# Reshaping a nanobody against a DUF2249 protein

The surface this nanobody covers combines the side of a helix, a neighbouring strand and nearby loops. It is a patch of leucines and aromatic rings edged by polar side chains, on a DUF2249 domain-containing protein from Actinomycetes.

Target sequence, possibly one domain of the protein: MKNLSILRRNTVMSLPISEKKGGCGCGHHNETPTLDARDLSPAIRHGAILGAIGQLQSGSSMDLIAPHNPLPLLEQVYELFGASVEITYVSEDPWTLNFAKS

Starting nanobody: EVQLVESGGGLVQPGGSLRLSCAASDYILKYYDMGWYRQAPGKGREFVAAILRSGNPLYADSVKGRFTISRDNSKNTVYLQMNSLRAEDTAVYYCAAEYDGDDDTQYWGQGTQVTVSS

Every structure and binding outcome here is computed rather than measured. Numbering runs sequentially along each chain, without an antibody scheme.

The binder's CDR2 loop lies against target helix residues Leu71, Leu74, Glu75 and Tyr78. In the framework, Tyr37 hydrogen-bonds to target Asn69, while Phe47 rests on target Tyr89 and Trp95. Each variant is built on and compared with the template, the best design so far. All swaps are in the binder.

## Y99R

Tyr99 in CDR3 has no steady target contact. Does arginine here reduce predicted affinity?

Result: No, it raises it, and Y99R enters the template. Arg99 finds no steady partner either, so contacts do not explain the gain.

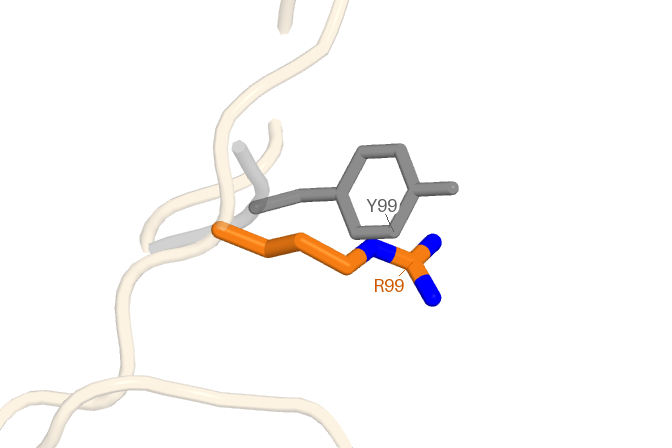
Y99R, with the old side chain gray and the new one orange; target residues, otherwise blue, are too distant to draw. Dashes in these pictures mark polar contacts in a single prediction; the text counts only contacts that most of the models share.

## A50S/R53K/N56D/L58G

In CDR2, Ala50 touches target Leu71, Arg53 grazes Glu75, Asn56 meets Tyr78, and Leu58 covers Leu74, Tyr78 and Ile87. Do these swaps weaken the modelled interaction?

Result: Yes, greatly, and no reliable binding pose emerges. Glycine removes Leu58's hydrophobic side chain, a plausible cause, though no swap is isolated.

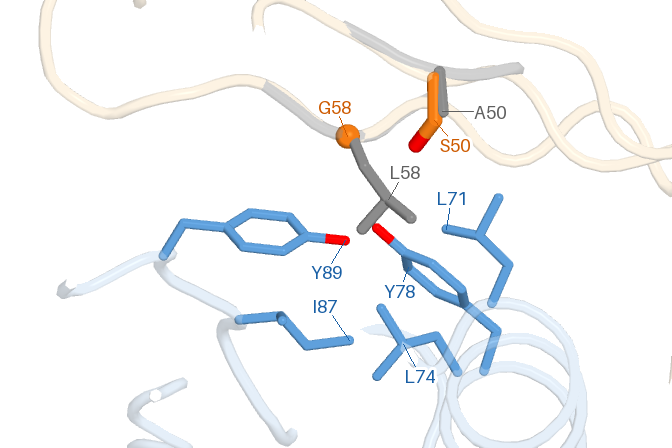
L58G and A50S overlaid on the template's pose, near target Leu71, Leu74, Tyr78 and Ile87.

## R53N/S54F/L58F/Y59W

Binder Ser54 hydrogen-bonds twice to target Glu75, which Arg53 brushes. Leu58 covers the target's hydrophobic patch, and Tyr59 just reaches its Tyr89. Is this more aromatic CDR2 harmful or helpful?

Result: Very harmful in the prediction, leaving the binder's placement uncertain. Phe54 lacks serine's hydroxyl, and the larger rings may crowd the interface.

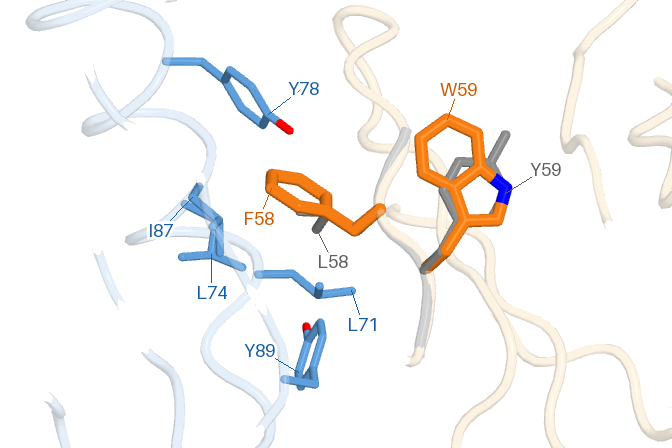
L58F and Y59W overlaid on the template's pose, beside target Leu74, Tyr78, Ile87 and Tyr89.

## A50M/S54Y/N56M

Ala50, Ser54 and Asn56 face target Leu71, Glu75 and Tyr78, respectively. Would one expect weaker binding with all three enlarged?

Result: Yes, much weaker binding is expected, with no dependable pose. There may be too little room against the helix.

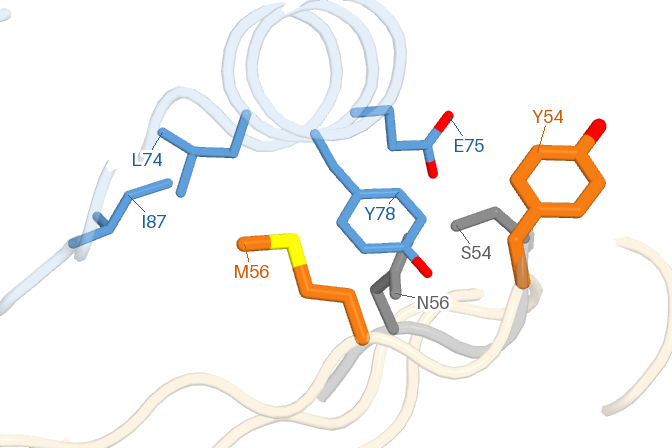
N56M and S54Y with target Leu74, Glu75, Tyr78 and Ile87.

## D33N/A50I/D100L

CDR1's Asp33 sits near the like charge of target Glu75 and, with Ala50, touches target Leu71. CDR3's Asp100 grazes target Pro72. Do these swaps reduce predicted affinity?

Result: Yes, and the pose becomes uncertain. Any relief from neutralizing Asp33 may be outweighed by bulk at 50 or the lost acid at 100.

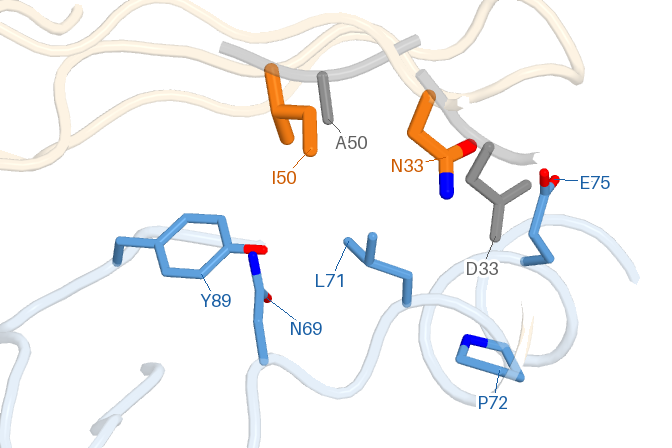
D33N and A50I near target Leu71, Pro72 and Glu75.

## S54I

Ser54 bonds to target Glu75 through both backbone and side chain. Does isoleucine alone weaken the modelled interaction?

Result: Yes, severely, and no convincing pose remains. A branched hydrocarbon cannot donate a hydrogen bond to a carboxylate, so the small hydroxyl probably serves as an anchor.

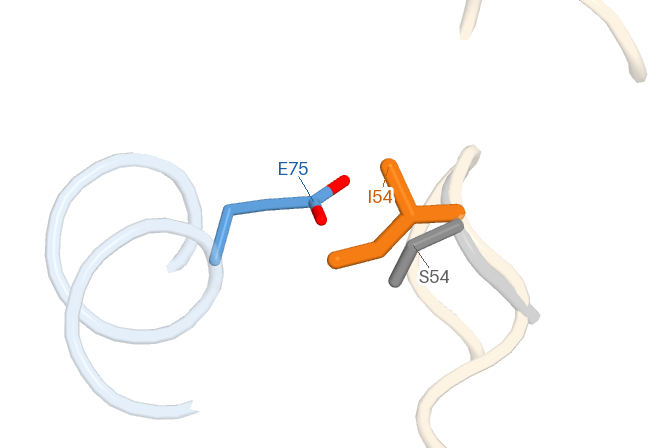
S54I overlaid on the template's pose, beside target Glu75.

## D100R

Asp100 only skims target Pro72. Is reversing its charge harmful or helpful?

Result: Harmful to the predicted complex, which loses its defined pose. So light a contact hardly explains this, though arginine's charge or size may suit the area poorly.

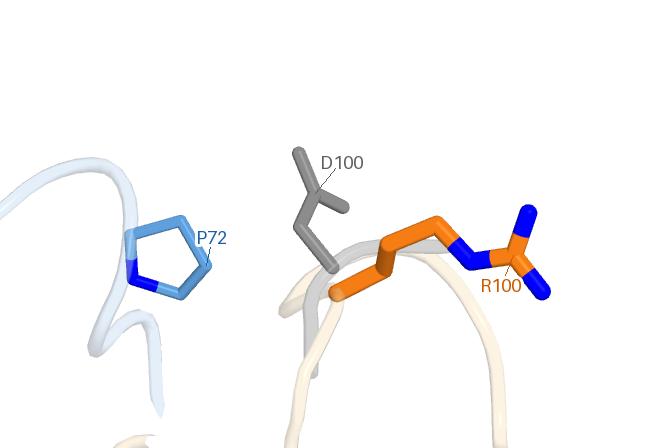
D100R beside target Pro72.

## L52I/R53Q/N56H

CDR2's Leu52 nestles among target Leu71, Leu74, Glu75 and Tyr78, while Arg53 brushes Glu75 and Asn56 meets Tyr78. Would one expect this variant to bind less well?

Result: Yes, weaker binding is expected, without a trustworthy pose. Isoleucine branches nearer the backbone and may fit poorly, but the other swaps could contribute.

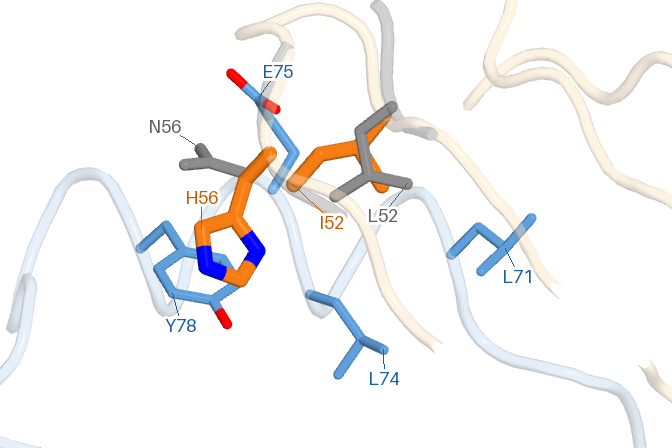
L52I and N56H against target Leu71, Leu74, Glu75 and Tyr78.

## E98D/D100E/D103E/D104Y

In CDR3, Glu98 rests on target Leu71 and Asp100 grazes Pro72, while Asp103 and Asp104 have no steady partners. Do these swaps reduce predicted affinity?

Result: No, they raise it, and all four join the template. Glu100 now lies against target His46 and Pro72, and Tyr104 against His68. Asp98 makes only glancing contacts, Glu103 has no lasting ones, and binder Pro57 loses a backbone hydrogen bond to target Tyr78. Reaching the two histidines probably outweighs those losses.

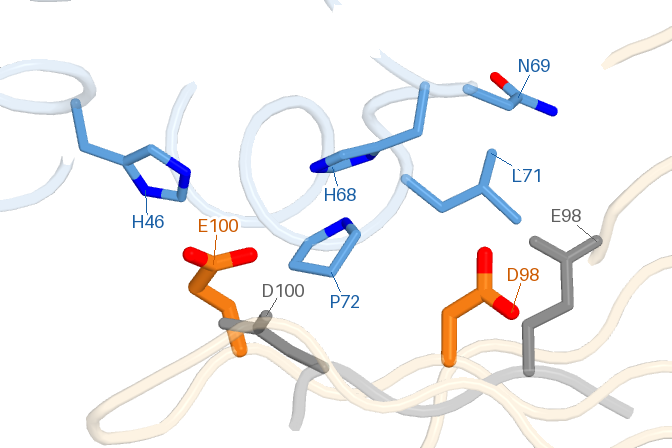
E98D and D100E with target His46, His68, Leu71 and Pro72.

## D33I/A50Y/Y104Q

Asp33 and Ala50 both touch target Leu71, and Tyr104 leans on target His68. Do these swaps weaken the modelled interaction?

Result: Yes, sharply, with no credible pose. Tyrosine may overfill alanine's space, while glutamine gives up the ring against His68.

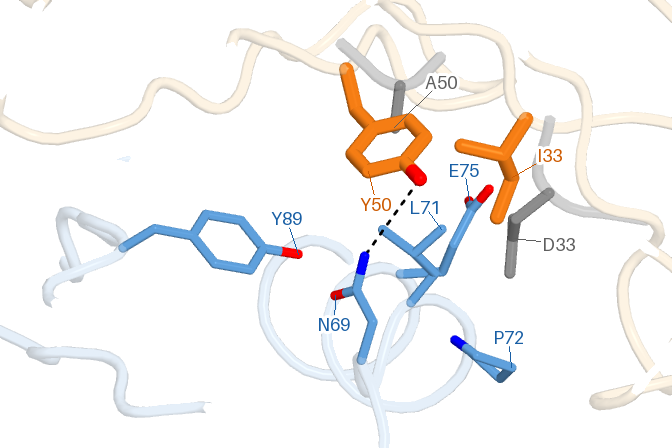
D33I and A50Y near target Leu71, Glu75 and Tyr89.

## L58K/R99Q/Y104L

In this template, Leu58 contacts target Tyr78, Arg99 skims Pro72 and Tyr104 meets His68. Is replacing them harmful or helpful?

Result: Very harmful, by prediction, and the binder cannot be placed reliably. A charged lysine on the hydrophobic patch is one suspect, and the loss of Tyr104's ring is another.

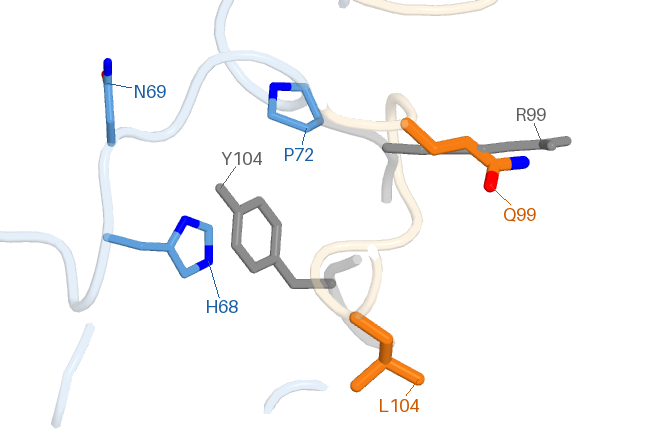
Y104L and R99Q overlaid on the template's pose, near target His68, Asn69 and Pro72.

## S54K/P57L/D98M/E100M

Ser54 bonds to target Glu75, and Pro57 grazes Tyr78. Asp98 brushes target Asn69, Leu71 and Pro72, while Glu100 contacts His46 and Pro72. Would one expect weaker binding from these swaps?

Result: Yes, far weaker binding is expected. Lys54 forms a salt bridge with target Glu79, Met98 packs more closely, and Leu57 still only grazes. However, the hydrogen bonds from 54 to Glu75 vanish and Met100 misses His46, which probably costs more than the new contacts repay.

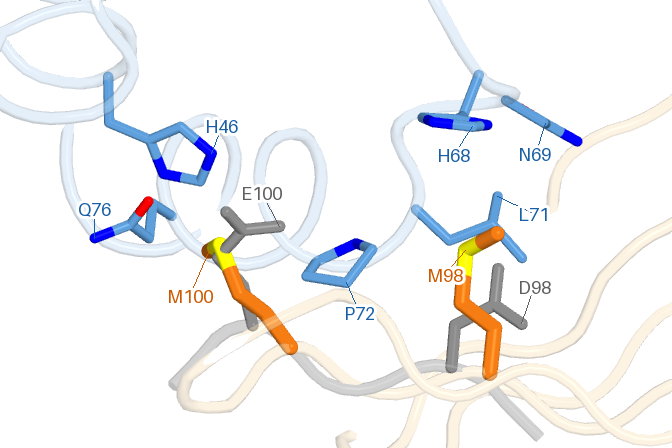
E100M and D98M with target His46, Asn69, Leu71 and Pro72.

## Y32F/D33A/P57T

CDR1's Tyr32 has no steady contact, Asp33 touches target Leu71 close to Glu75, and Pro57 skims target Tyr78. Do these swaps reduce predicted affinity?

Result: No, they raise it, and all three are carried forward. Ala33 keeps the Leu71 contact, and the pose shifts so that binder Leu58 gains target Ile87 and Tyr89. Phe32 and Thr57 add no contacts. Relief of repulsion from Glu75 is a likely reason, although D33A is not tested alone.

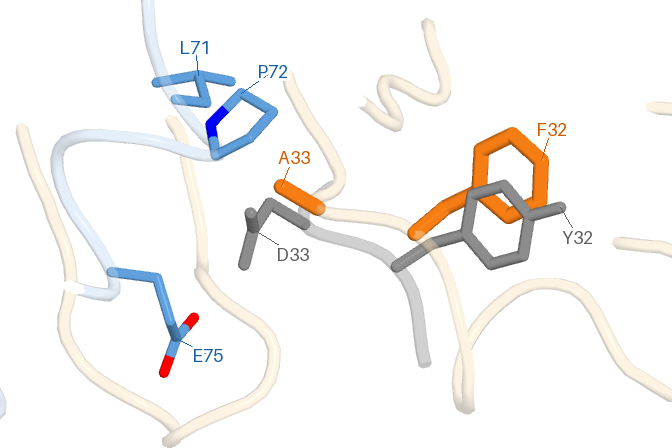
D33A and Y32F near target Leu71, Pro72 and Glu75.

## N56Q/L58F/Q106A

Asn56 meets target Tyr78, and Leu58 now covers Leu74, Ile87 and Tyr89. CDR3's Gln106 has no steady partner. Do these swaps weaken the modelled interaction?

Result: Yes, greatly. Gln56 keeps Tyr78, Phe58 adds it, and binder Arg53 gains a salt bridge to target Glu75, yet Ser54 loses both its hydrogen bonds. The larger side chains may push that serine out of position.

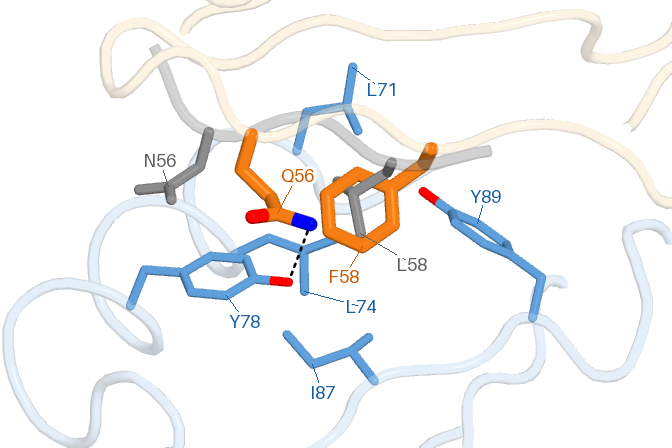
L58F and N56Q against target Leu74, Tyr78, Ile87 and Tyr89.

## S54R/D98N/Y104S

Ser54 holds target Glu75, Asp98 brushes Asn69 and Leu71, and Tyr104 rests on His68. Are these swaps harmful or helpful?

Result: Harmful in the model. Arg54 keeps the backbone bond to Glu75 and reaches target Glu79, while Ser104 still touches His68. The pose shifts, with binder Glu103 taking over Glu100's hydrogen bond to target His46 and its contact with Pro72. The missing hydroxyl at 54 may again contribute.

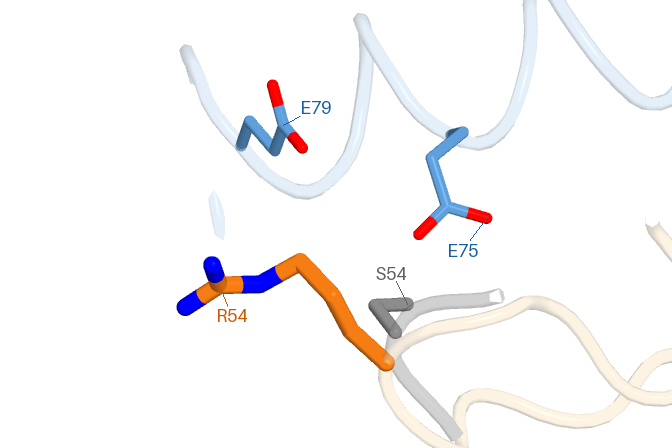
S54R with target Glu75 and Glu79.

## L52N

Leu52 sits among target Leu71, Leu74, Glu75 and Tyr78. Would one expect weaker binding with asparagine there?

Result: Yes, far weaker binding is expected, and no clear pose survives. Asparagine is roughly leucine's shape but polar, suggesting that this site depends on hydrophobic packing.

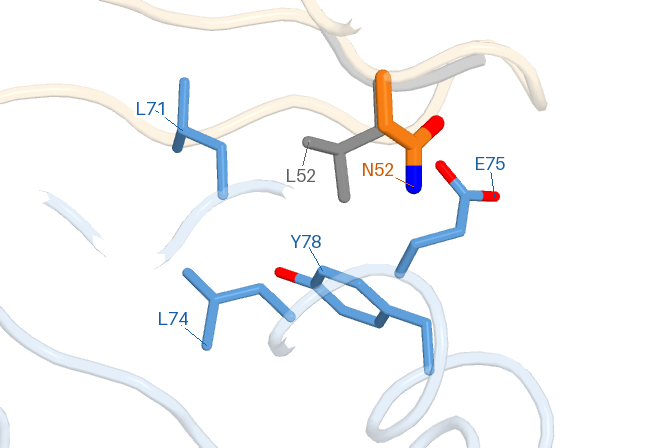
L52N overlaid on the template's pose, among target Leu71, Leu74, Glu75 and Tyr78.

## A33P/D98Q/R99Y/Q106I

Ala33 contacts target Leu71, Asp98 brushes Asn69 and Leu71, and Arg99 skims Pro72. Gln106 has no lasting contact. Do these swaps reduce predicted affinity?

Result: Yes. Pro33 and Gln98 both touch Leu71, and Gln98 bonds to Asn69's backbone, while Tyr99 and Ile106 lack steady partners. These contacts do not explain the decline, though proline may strain CDR1 and R99Y undoes an earlier gain.

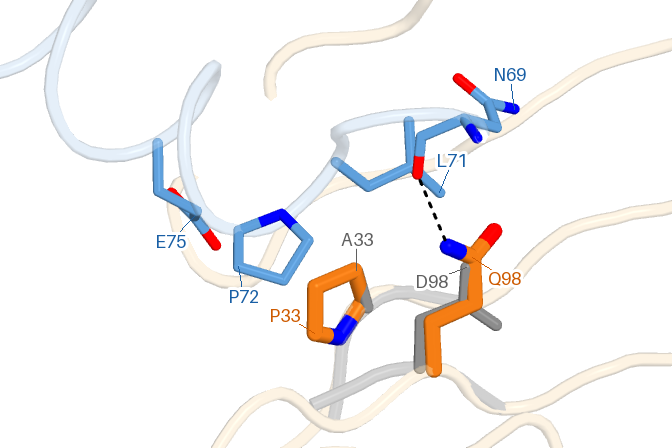
D98Q and A33P, with the template overlaid on the new pose, near target Asn69, Leu71 and Pro72.

## Y32F/D33A/P57T/E98D/Y99R/D100E/D103E/D104Y together

The best design carries these eight swaps. It is predicted to bind far better than the starting nanobody, with a confidently modelled interface.

Final sequence: EVQLVESGGGLVQPGGSLRLSCAASDYILKYFAMGWYRQAPGKGREFVAAILRSGNTLYADSVKGRFTISRDNSKNTVYLQMNSLRAEDTAVYYCAADREGDEYTQYWGQGTQVTVSS

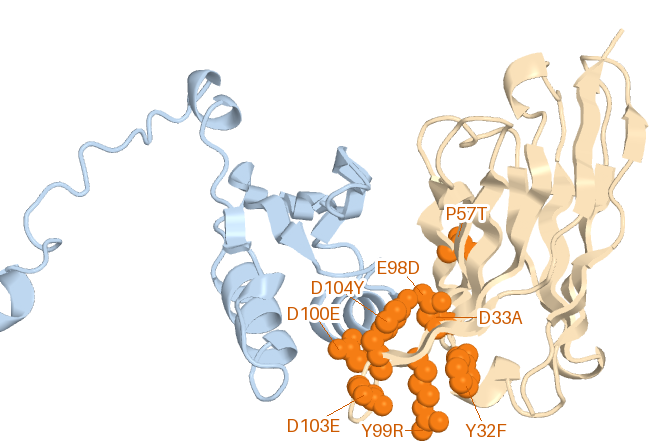
The final complex, with the target pale blue, the binder pale orange and changed side chains as orange spheres.

## What this target wants

The predictions favor a CDR2 with hydrophobic Leu52 against the target helix and small, hydrogen-bonding Ser54 at target Glu75. Single swaps support both. Combined swaps suggest keeping Ala50 small beside target Leu71, Asn56 against Tyr78, and Leu58 over Leu74, Ile87 and Tyr89. Framework Tyr37 and Phe47 also carry contacts, but are never varied.

Around that core, the models favor a small neutral residue at binder position 33, Glu100 hydrogen-bonding to target His46, and Tyr104 against target His68, though each arrives alongside other swaps. Arginine is preferred to tyrosine at 99 for reasons the contacts leave open.

The predictions argue against polarity at 52, arginine at 100 and extra bulk in CDR2. Even a new salt bridge appears a poor trade for Ser54's hydrogen bonds to target Glu75.